# Nanobody replacements against a Saganbacteria HEPN domain-containing protein

Target, a HEPN domain-containing protein from Saganbacteria (possibly just one domain of it): MNENDVKEWLMLATHDLDTAKLLIKEKGHADIIIYHLHQAIEKMLKALLIKADKPIEKTHFLDKLLTLALANYPSLSEISDLILAINLYLPKLRYPSGDKISFDEAVTTFDHFQTIEKVIRKLV

Starting nanobody, numbered sequentially along the chain: EVQLQASGGGLVQAGGSLRLSCAASRSIRDMPILGWYRQAPGKQRELVASILIDGALIYPDSVKGRFAISRDNAENTVYLQMNSLKPEDTAVYYCNTIDKKRRKFWGQGTQVTVSS

A model of the two together, with the target as the first chain:
């Protein structure tokens, strides 16, 4: 286990979280708010895998990272649906889709993120 | 608001099979997440299977290869096929969904008991 690598991934996750918070305060674009929340969760899940001495998948898909992390962190089970719901935004965050993400969806996603964060931070 | 009702539980011997059903009160066609969870006495509720609207199927290692989630949009029903059951699969099984507005809904559970 490399404690410095775990701390670095968590620091990068915090940078994304702080960006999402600023954008919520300033009524920023919902897709960009959710983009940073997705990035924060991705980085937190990667930090958990490093803590468990597992190889890091080069993937942005939270469902793949979640499945790998569940092997060592069964308490993630209770918030799996919240992680999977954020994962489903991924195509809309990177490609035009015609569908608009509302600011209310971004706020709801942030609330889900806070629940996810509380669980993950207890594990690191 | 979605009402979910899980059924099909019961007593089964180890090695046996059961199929659980979860009937939804409205269309499941556009539900982003449909899932099954279980809770044994004294333990946390844990993920058993999820089917995502994009077709992805999620199974933890403890059930992978033995359980299969599926959906029938015409019947507004989600299924869990459980094969090669073990005593450690004994639990109350719950279905859940997250709707388009990201609101979370749980069904009432169905008891599955696997005897050795």
């Amino acid at each position: 286990m490399n404690e410095n690598d775990v701390k670095e991934w968590l620091m990068l996750a915090t940078h994304d979280l702080d960006t999402a918070k600023l954008l919520i305060k300033e009524k920023g674009h919902a897709d960009i708010i959710i983009y940073h929340l997705h990035q924060a969760i991705e980085k937190m899940l990667k930090a958990l895998l490093i803590k468990a001495d597992k190889p890091i998948e080069k993937t942005h898909f939270l469902d793949k990272l979640l499945t790998l992390a569940l092997a060592n962190y069964p308490s993630l089970s209770e918030i799996s649906d919240l992680i999977l719901a954020i994962n489903l935004y991924l195509p809309k965050l990177r490609y035009p889709s015609g569908d608009k993400i509302s600011f209310d969806e971004a706020v709801t996603t942030f609330d889900h993120f806070q629940t996810i964060e509380k669980v993950i931070r207890k594990l690191v | 608001e979605v009402q979910l009702q899980a059924s099909g539980g019961g007593l089964v011997q180890a090695g046996g099979s059961l199929r659980l059903s979860c009937a939804a009160s409205r269309s499941i066609r556009d539900m982003p997440i449909l899932g099954w969870y279980r809770q044994a006495p004294g333990k946390q509720r844990e993920l058993v299977a999820s089917i995502l609207i994009d077709g992805a199927l999620i199974y933890p290692d403890s059930v992978k290869g033995r359980f299969a989630i599926s959906r029938d949009n015409a019947e507004n029903t989600v299924y869990l096929q459980m094969n090669s059951l073990k005593p450690e699969d004994t639990a109350v099984y719950y279905c859940n969904t997250i709707d388009k507005k990201r609101r979370k809904f749980w069904g009432q559970g169905t008891q599955v008991t696997v005897s050795s």

All structures and binding effects here are computed, and none has been tested experimentally.

## Step 1: I33V

In the model, I33V renders the binder much stickier toward the target. I33, in CDR1, lies against target L84, A85 and L88. Valine keeps L84 and A85 but trades L88 for D81, while binder D54 picks up L88. Valine is still branched and hydrophobic, just a carbon smaller, which may let the binder settle more comfortably on this helix. V33 joins the baseline.

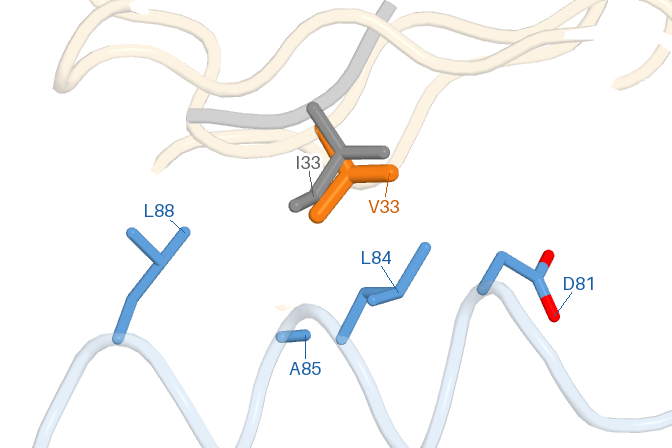
I33V beside target D81, L84, A85 and L88, with the old side chain gray, the new one orange and target residues blue. Dashes in these pictures mark polar contacts in a single prediction; the description keeps to bonds found in a majority of the models.

## Step 2: S50K and I58D

Variant S50K/I58D, scored against the target: a large predicted loss in affinity. In the baseline's CDR2, S50 grazes target L84 and I58 rests on D63 and L84. The variant has no reliable pose to read contacts from. Putting charges beside a leucine, with one acid facing another, is plausibly costly.

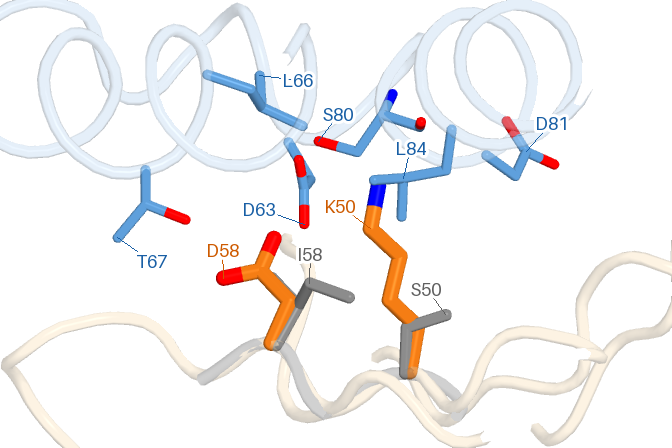
S50K and I58D laid onto the baseline pose, near target D63, S80, D81 and L84.

## Step 3: S50Y

With S50Y in place, the target is predicted to be engaged far worse than by the baseline. Where serine only brushes target L84, tyrosine presses against both D81 and L84. The extra contact doesn't pay, perhaps because a rigid ring is hard to accommodate here.

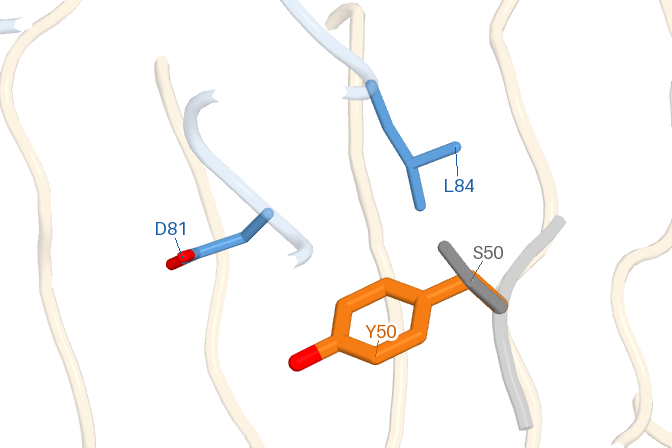
S50Y with target D81 and L84.

## Step 4: P32I and S50P

Together, P32I and S50P make the modeled binder much less sticky. Binder P32, in CDR1, only skims target L88, whereas isoleucine meets A85 and L88, and P50 sits on L84. Binder Y37 and R102 gain hydrogen bonds, while D54 loses L88. These contacts don't explain so large a drop, though moving prolines around could strain the backbone.

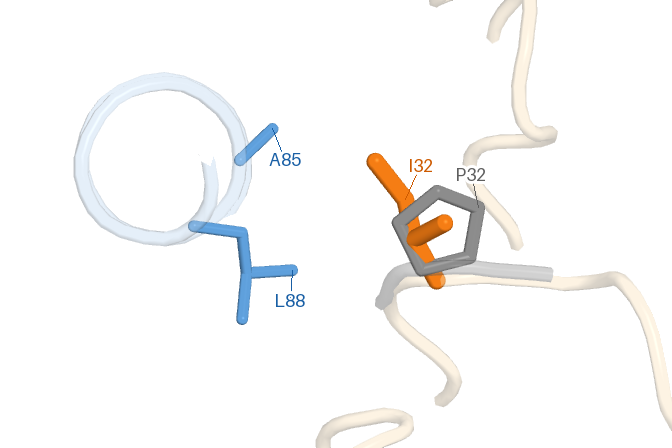
P32I with target A85 and L88.

## Step 5: N96H and I98R

For N96H/I98R, the prediction is a large loss in affinity. In the baseline's CDR3, N96 hydrogen-bonds to target D81 and I98 covers D81 and A85. Histidine and arginine might seem natural partners for an aspartate, but the variant cannot be placed with confidence. Both are bigger than what they replace, so crowding is one possibility.

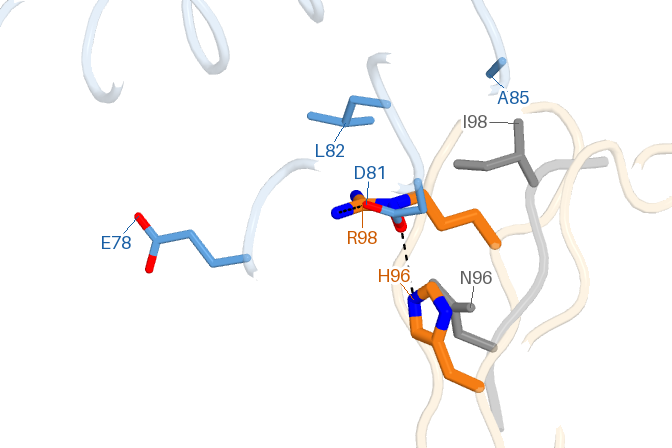
N96H and I98R near target E78, D81, L82 and A85.

## Step 6: S50E and I58G

Carrying S50E and I58G, the binder is expected to engage the target far worse than the baseline does. Again the pose is uncertain. Glycine removes the side chain that lay on target D63 and L84, and glutamate brings a charge next to L84. Either could be responsible.

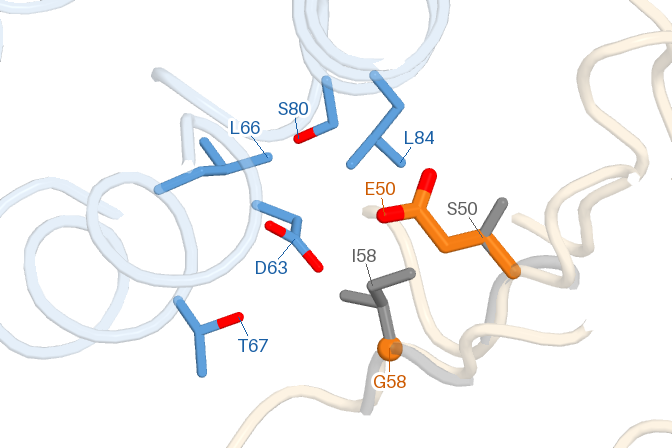
S50E and I58G laid onto the baseline pose, near target D63, T67, S80 and L84.

## Step 7: D54F and I98Y

D54F with I98Y leaves the binder much less sticky in the model. In the baseline, D54 of CDR2 touches target L88, and I98 touches D81 and A85. Aromatic rings could in principle cover more of that surface, but no dependable pose emerges, so I can't say which ring is the problem.

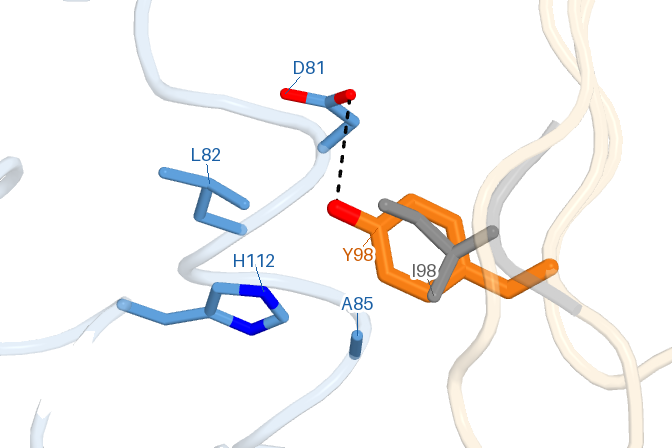
I98Y near target D81, L82, A85 and H112.

## Step 8: S50G and A56V

Variant S50G/A56V comes out with a predicted loss in affinity. Glycine gives up serine's light touch on target L84, while V56, in CDR2, turns a marginal contact with D63 into a firm one. A nonpolar group gains little against an aspartate, and glycine may loosen the binder's backbone.

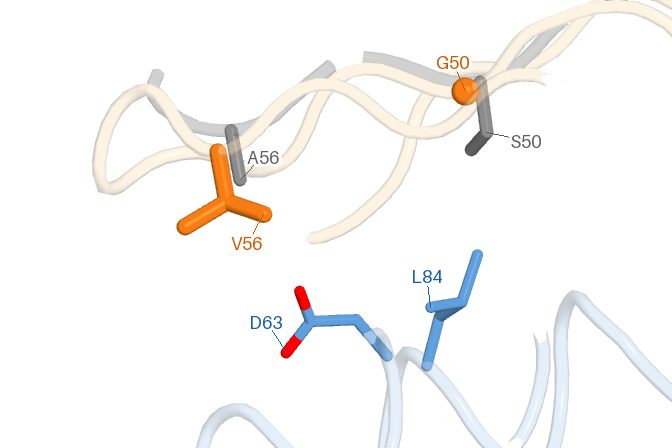
S50G and A56V with target D63 and L84.

## Step 9: D54M and I58V

With D54M and I58V in place, predicted engagement is far worse than the baseline's. Methionine doesn't hold the contact D54 makes with target L88. V58 leaves D63 and L84 and only brushes T67 and L70. The trim that helped at binder position 33 may leave position 58 too short, although this pair doesn't isolate it.

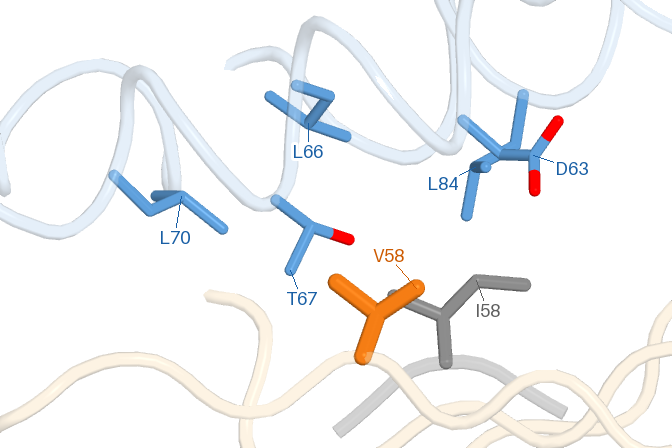
I58V among target D63, L66, T67, L70 and L84.

## Step 10: S50L

S50L renders the binder about as sticky as before, by prediction. Leucine reaches target S80 and D81 in place of serine's slight contact with L84. Binder Y37 gains a contact with E78 and a hydrogen bond to D81, and R102 bonds to the backbone of A85. However, binder V33 loses L84, and L52 and D54 lose L88.

So position 50 can take a larger side chain, but the gains and losses seem to cancel. The baseline keeps S50.

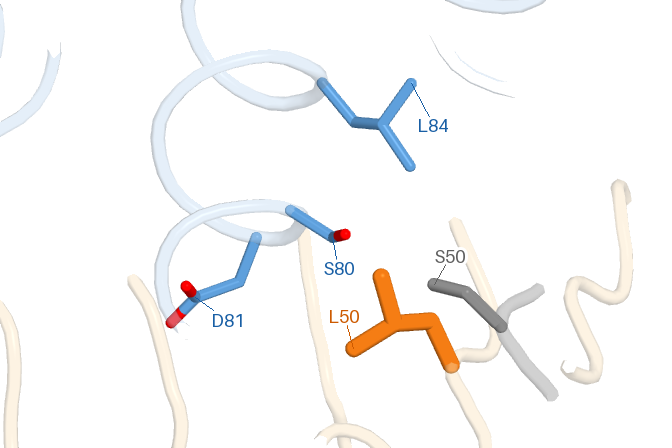
S50L with target S80, D81 and L84.

## Step 11: V33S and A56N

The computed result for V33S/A56N is a large loss in affinity. Serine keeps none of valine's steady contacts with target D81, L84 and A85. N56 does hydrogen-bond to D63, and binder Q44 reaches S75. My inference is that these additions can't make up for a missing hydrophobic group in the middle of the interface.

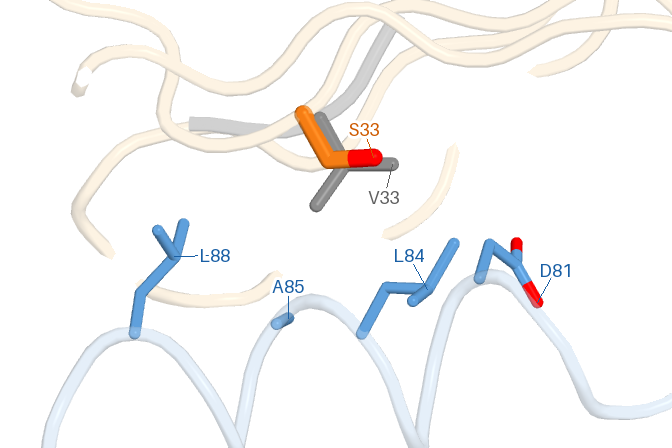
V33S near target D81, L84, A85 and L88.

## Step 12: S50N and I58P

With S50N and I58P, the modeled binder engages the target far worse than the baseline does. N50 hydrogen-bonds to target S80 and leans on L84, but P58 drops isoleucine's hold on D63 and L84. Binder L57 now meets L84, yet L52 loses it, and both I53 and D54 lose L88. The proline may be reshaping CDR2.

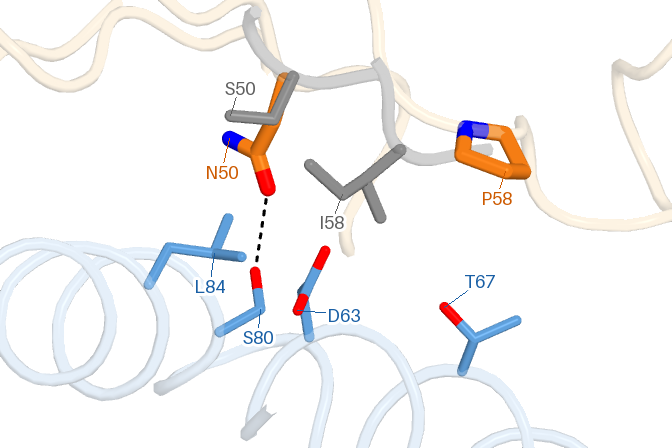
S50N and I58P with target D63, T67, S80 and L84.

## Step 13: L52T and I98L

L52T plus I98L makes the binder stickier in the model. In CDR2, threonine keeps leucine's contact with target L84 and releases L88. In CDR3, L98 shifts from D81 and A85 to L82, a good hydrophobic match. Binder R102 swaps a backbone hydrogen bond with H112 for packing against it, and bonds to T109. Binder Y37 touches S77 but loses its bond to the D81 backbone.

The credit can't be divided between the replacements, and both enter the baseline.

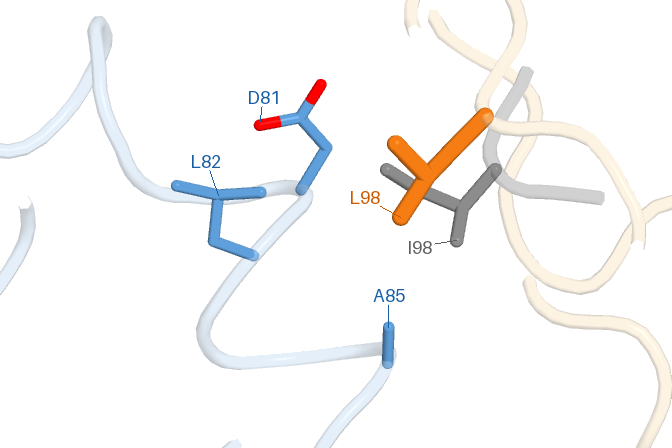
I98L with target D81, L82 and A85.

## Step 14: T52I and I53P

Variant T52I/I53P, set against the target: a large predicted loss in affinity. Position 52 moves from target L84 to L88, and P53 still touches L88 as isoleucine did. Binder D54 loses L88, L47 stops packing against S77, and R102 loses its bond to T109. Such scattered losses suggest that an altered CDR2 disturbs how the whole binder sits.

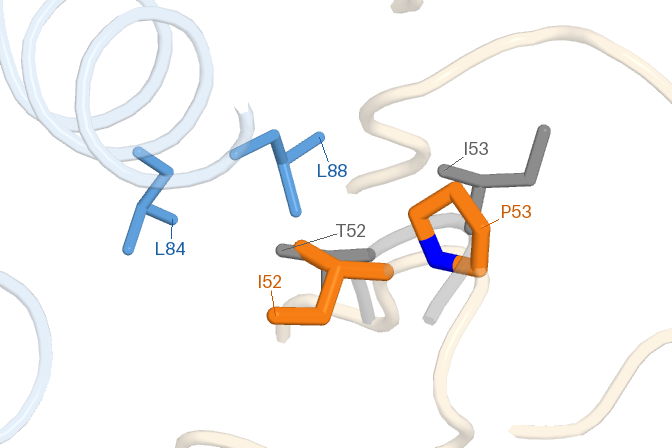
T52I and I53P with target L84 and L88.

## Step 15: V33I and I53Y

With V33I and I53Y in place, the target is predicted to be held far worse than by the baseline. I33 touches the same target residues as valine: D81, L84 and A85. Y53 keeps only a faint contact with L88, and binder R102 loses its bond to T109. Step 1 already favored valine over isoleucine, so the tyrosine needn't bear all the blame.

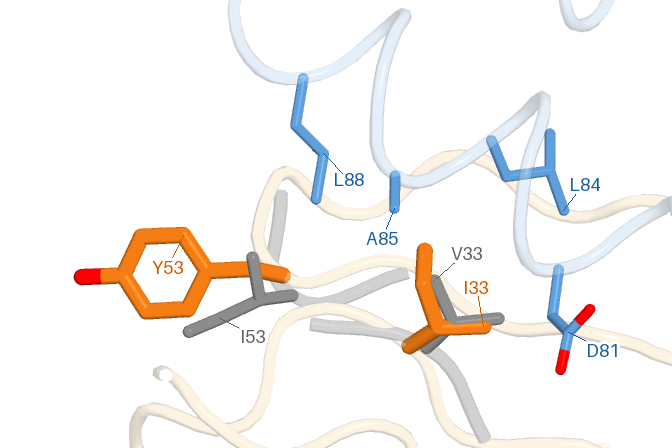
V33I and I53Y with target D81, L84, A85 and L88.

## Step 16: P32G and S50D

P32G and S50D render the binder less sticky, according to the model. G32 skims target L88 much as proline does, and D50 hydrogen-bonds to S80 and touches L84. Binder A56, I58 and R102 gain contacts with D63, L66 and D111, respectively. But binder N96 loses its hydrogen bond to D81, L47 loses its backbone bond to S77, and Y37 leaves S77. An acid so near target D81 may unsettle that polar network.

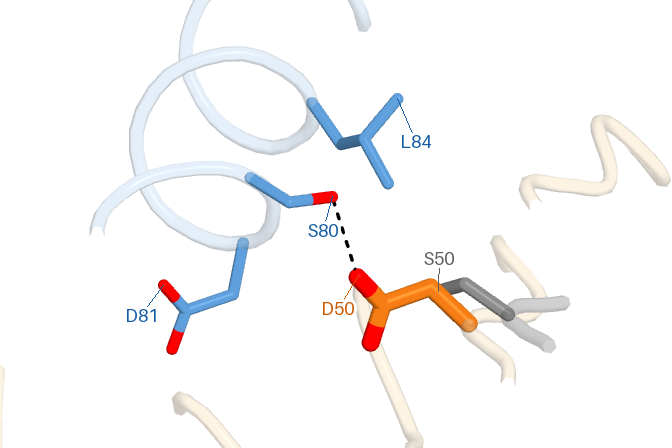
S50D with target S80, D81 and L84.

## Step 17: L98I and R102L

Variant L98I/R102L gives a predicted loss in affinity. I98 returns from target L82 to D81 and A85. In CDR3, R102 hydrogen-bonds to target Y89, T109 and the E105 backbone, and lies against Y89, T108 and H112. Leucine keeps the packing with Y89 and T108 and makes a backbone bond to H112, but its side chain cannot hydrogen-bond, which probably matters. Binder K104 also loses a bond to the E78 backbone.

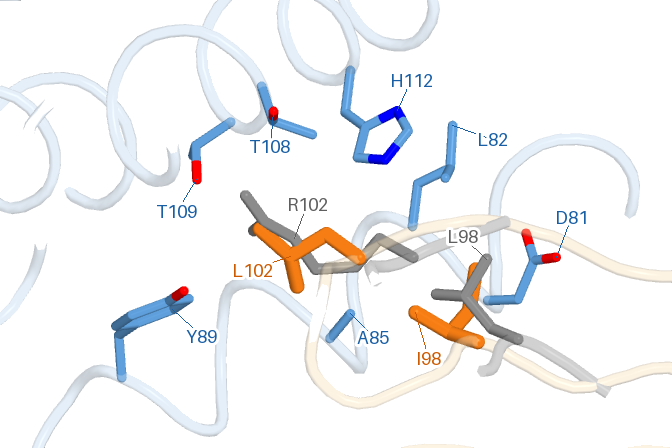
L98I and R102L with target D81, L82, A85, Y89, T108, T109 and H112.

## Step 18: P32W and R102Y

With P32W and R102Y in place, the target is predicted to be engaged better than by the baseline. Where proline hardly reaches target L88, tryptophan spreads over A85, L88 and Y89. Y102 nestles among A85, I86, T108, T109 and H112 and keeps a hydrogen bond to T109, though arginine's bonds to Y89 and E105 go. Binder L98 moves from L82 to D81.

The rings seem to suit this largely uncharged surface, but neither is tried alone. Both join the baseline.

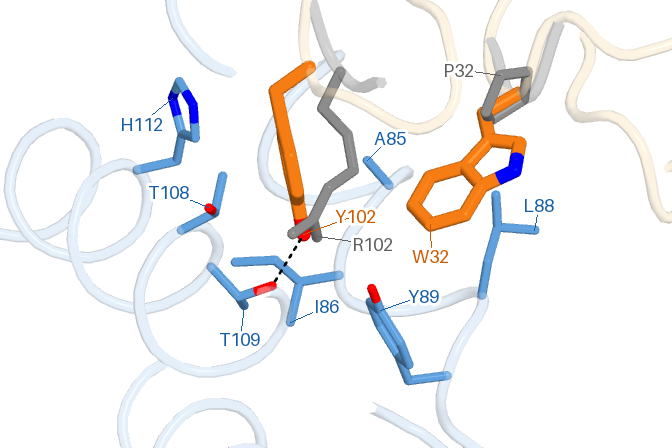
P32W and R102Y with target A85, I86, L88, Y89, T108, T109 and H112.

## Step 19: T52M and K104R

T52M with K104R makes the modeled binder much less sticky. M52 adds target A85 to threonine's contact with L84. In CDR3, R104 keeps lysine's salt bridge to D81 but not its packing against D81 and L82. The pose shifts: binder L98 regains L82, but W32 loses A85, and V33 loses L84 and A85. Methionine may be competing with CDR1 for that patch.

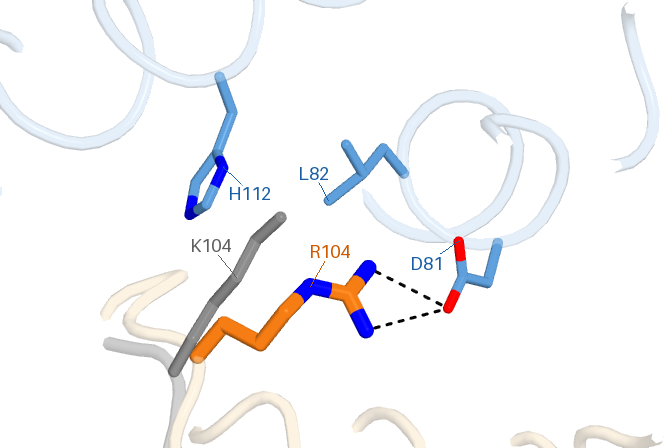
K104R with target D81, L82 and H112, the baseline binder laid onto the variant's pose.

## The resulting design

The best design is the one from step 18, carrying P32W, I33V, L52T, I98L and R102Y. It is predicted to bind far better than the starting nanobody, and its interface is modeled with confidence.

Its sequence: EVQLQASGGGLVQAGGSLRLSCAASRSIRDMWVLGWYRQAPGKQRELVASITIDGALIYPDSVKGRFAISRDNAENTVYLQMNSLKPEDTAVYYCNTLDKKYRKFWGQGTQVTVSS

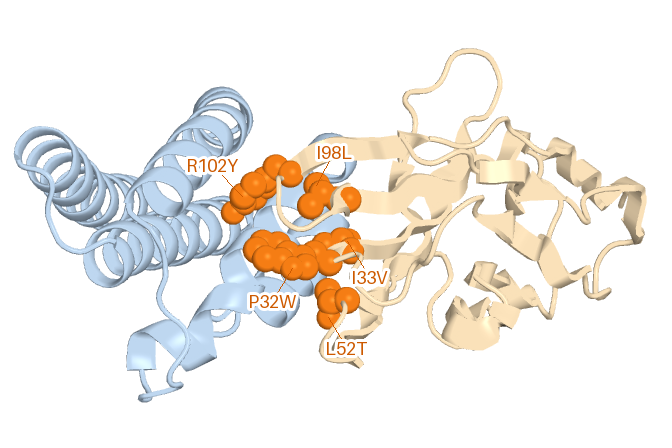
The whole final complex, with the target pale blue, the binder pale orange and side chains that differ from the start as orange spheres.

## What this target wants

The predictions favor hydrophobic cover over the helical patch of target L84, A85, L88 and Y89. Binder V33 is the best-supported choice, since it is the only gain made by a lone replacement. Around it, the favored set is a broad ring at 32, a compact threonine at 52, and isoleucines at 53 and 58, with D54 also touching target L88.

Target D81 is the polar anchor, met by a hydrogen bond from binder N96 and a salt bridge from K104, with the aliphatic L98 alongside. The backbone of binder L47 bonds to target S77. Toward target I86, T108, T109 and H112, the models favor a side chain at 102 that can both pack and hydrogen-bond, as tyrosine does.

The predictions disfavor variants with new prolines in CDR2, a replaced I58, serine at 33, or arginine or tyrosine at 98, though all of these come from paired replacements. Position 50 is best left as serine, with only leucine matching it. Above all, a new contact seems to be worth little if it pulls the binder off target D81, L84 and A85.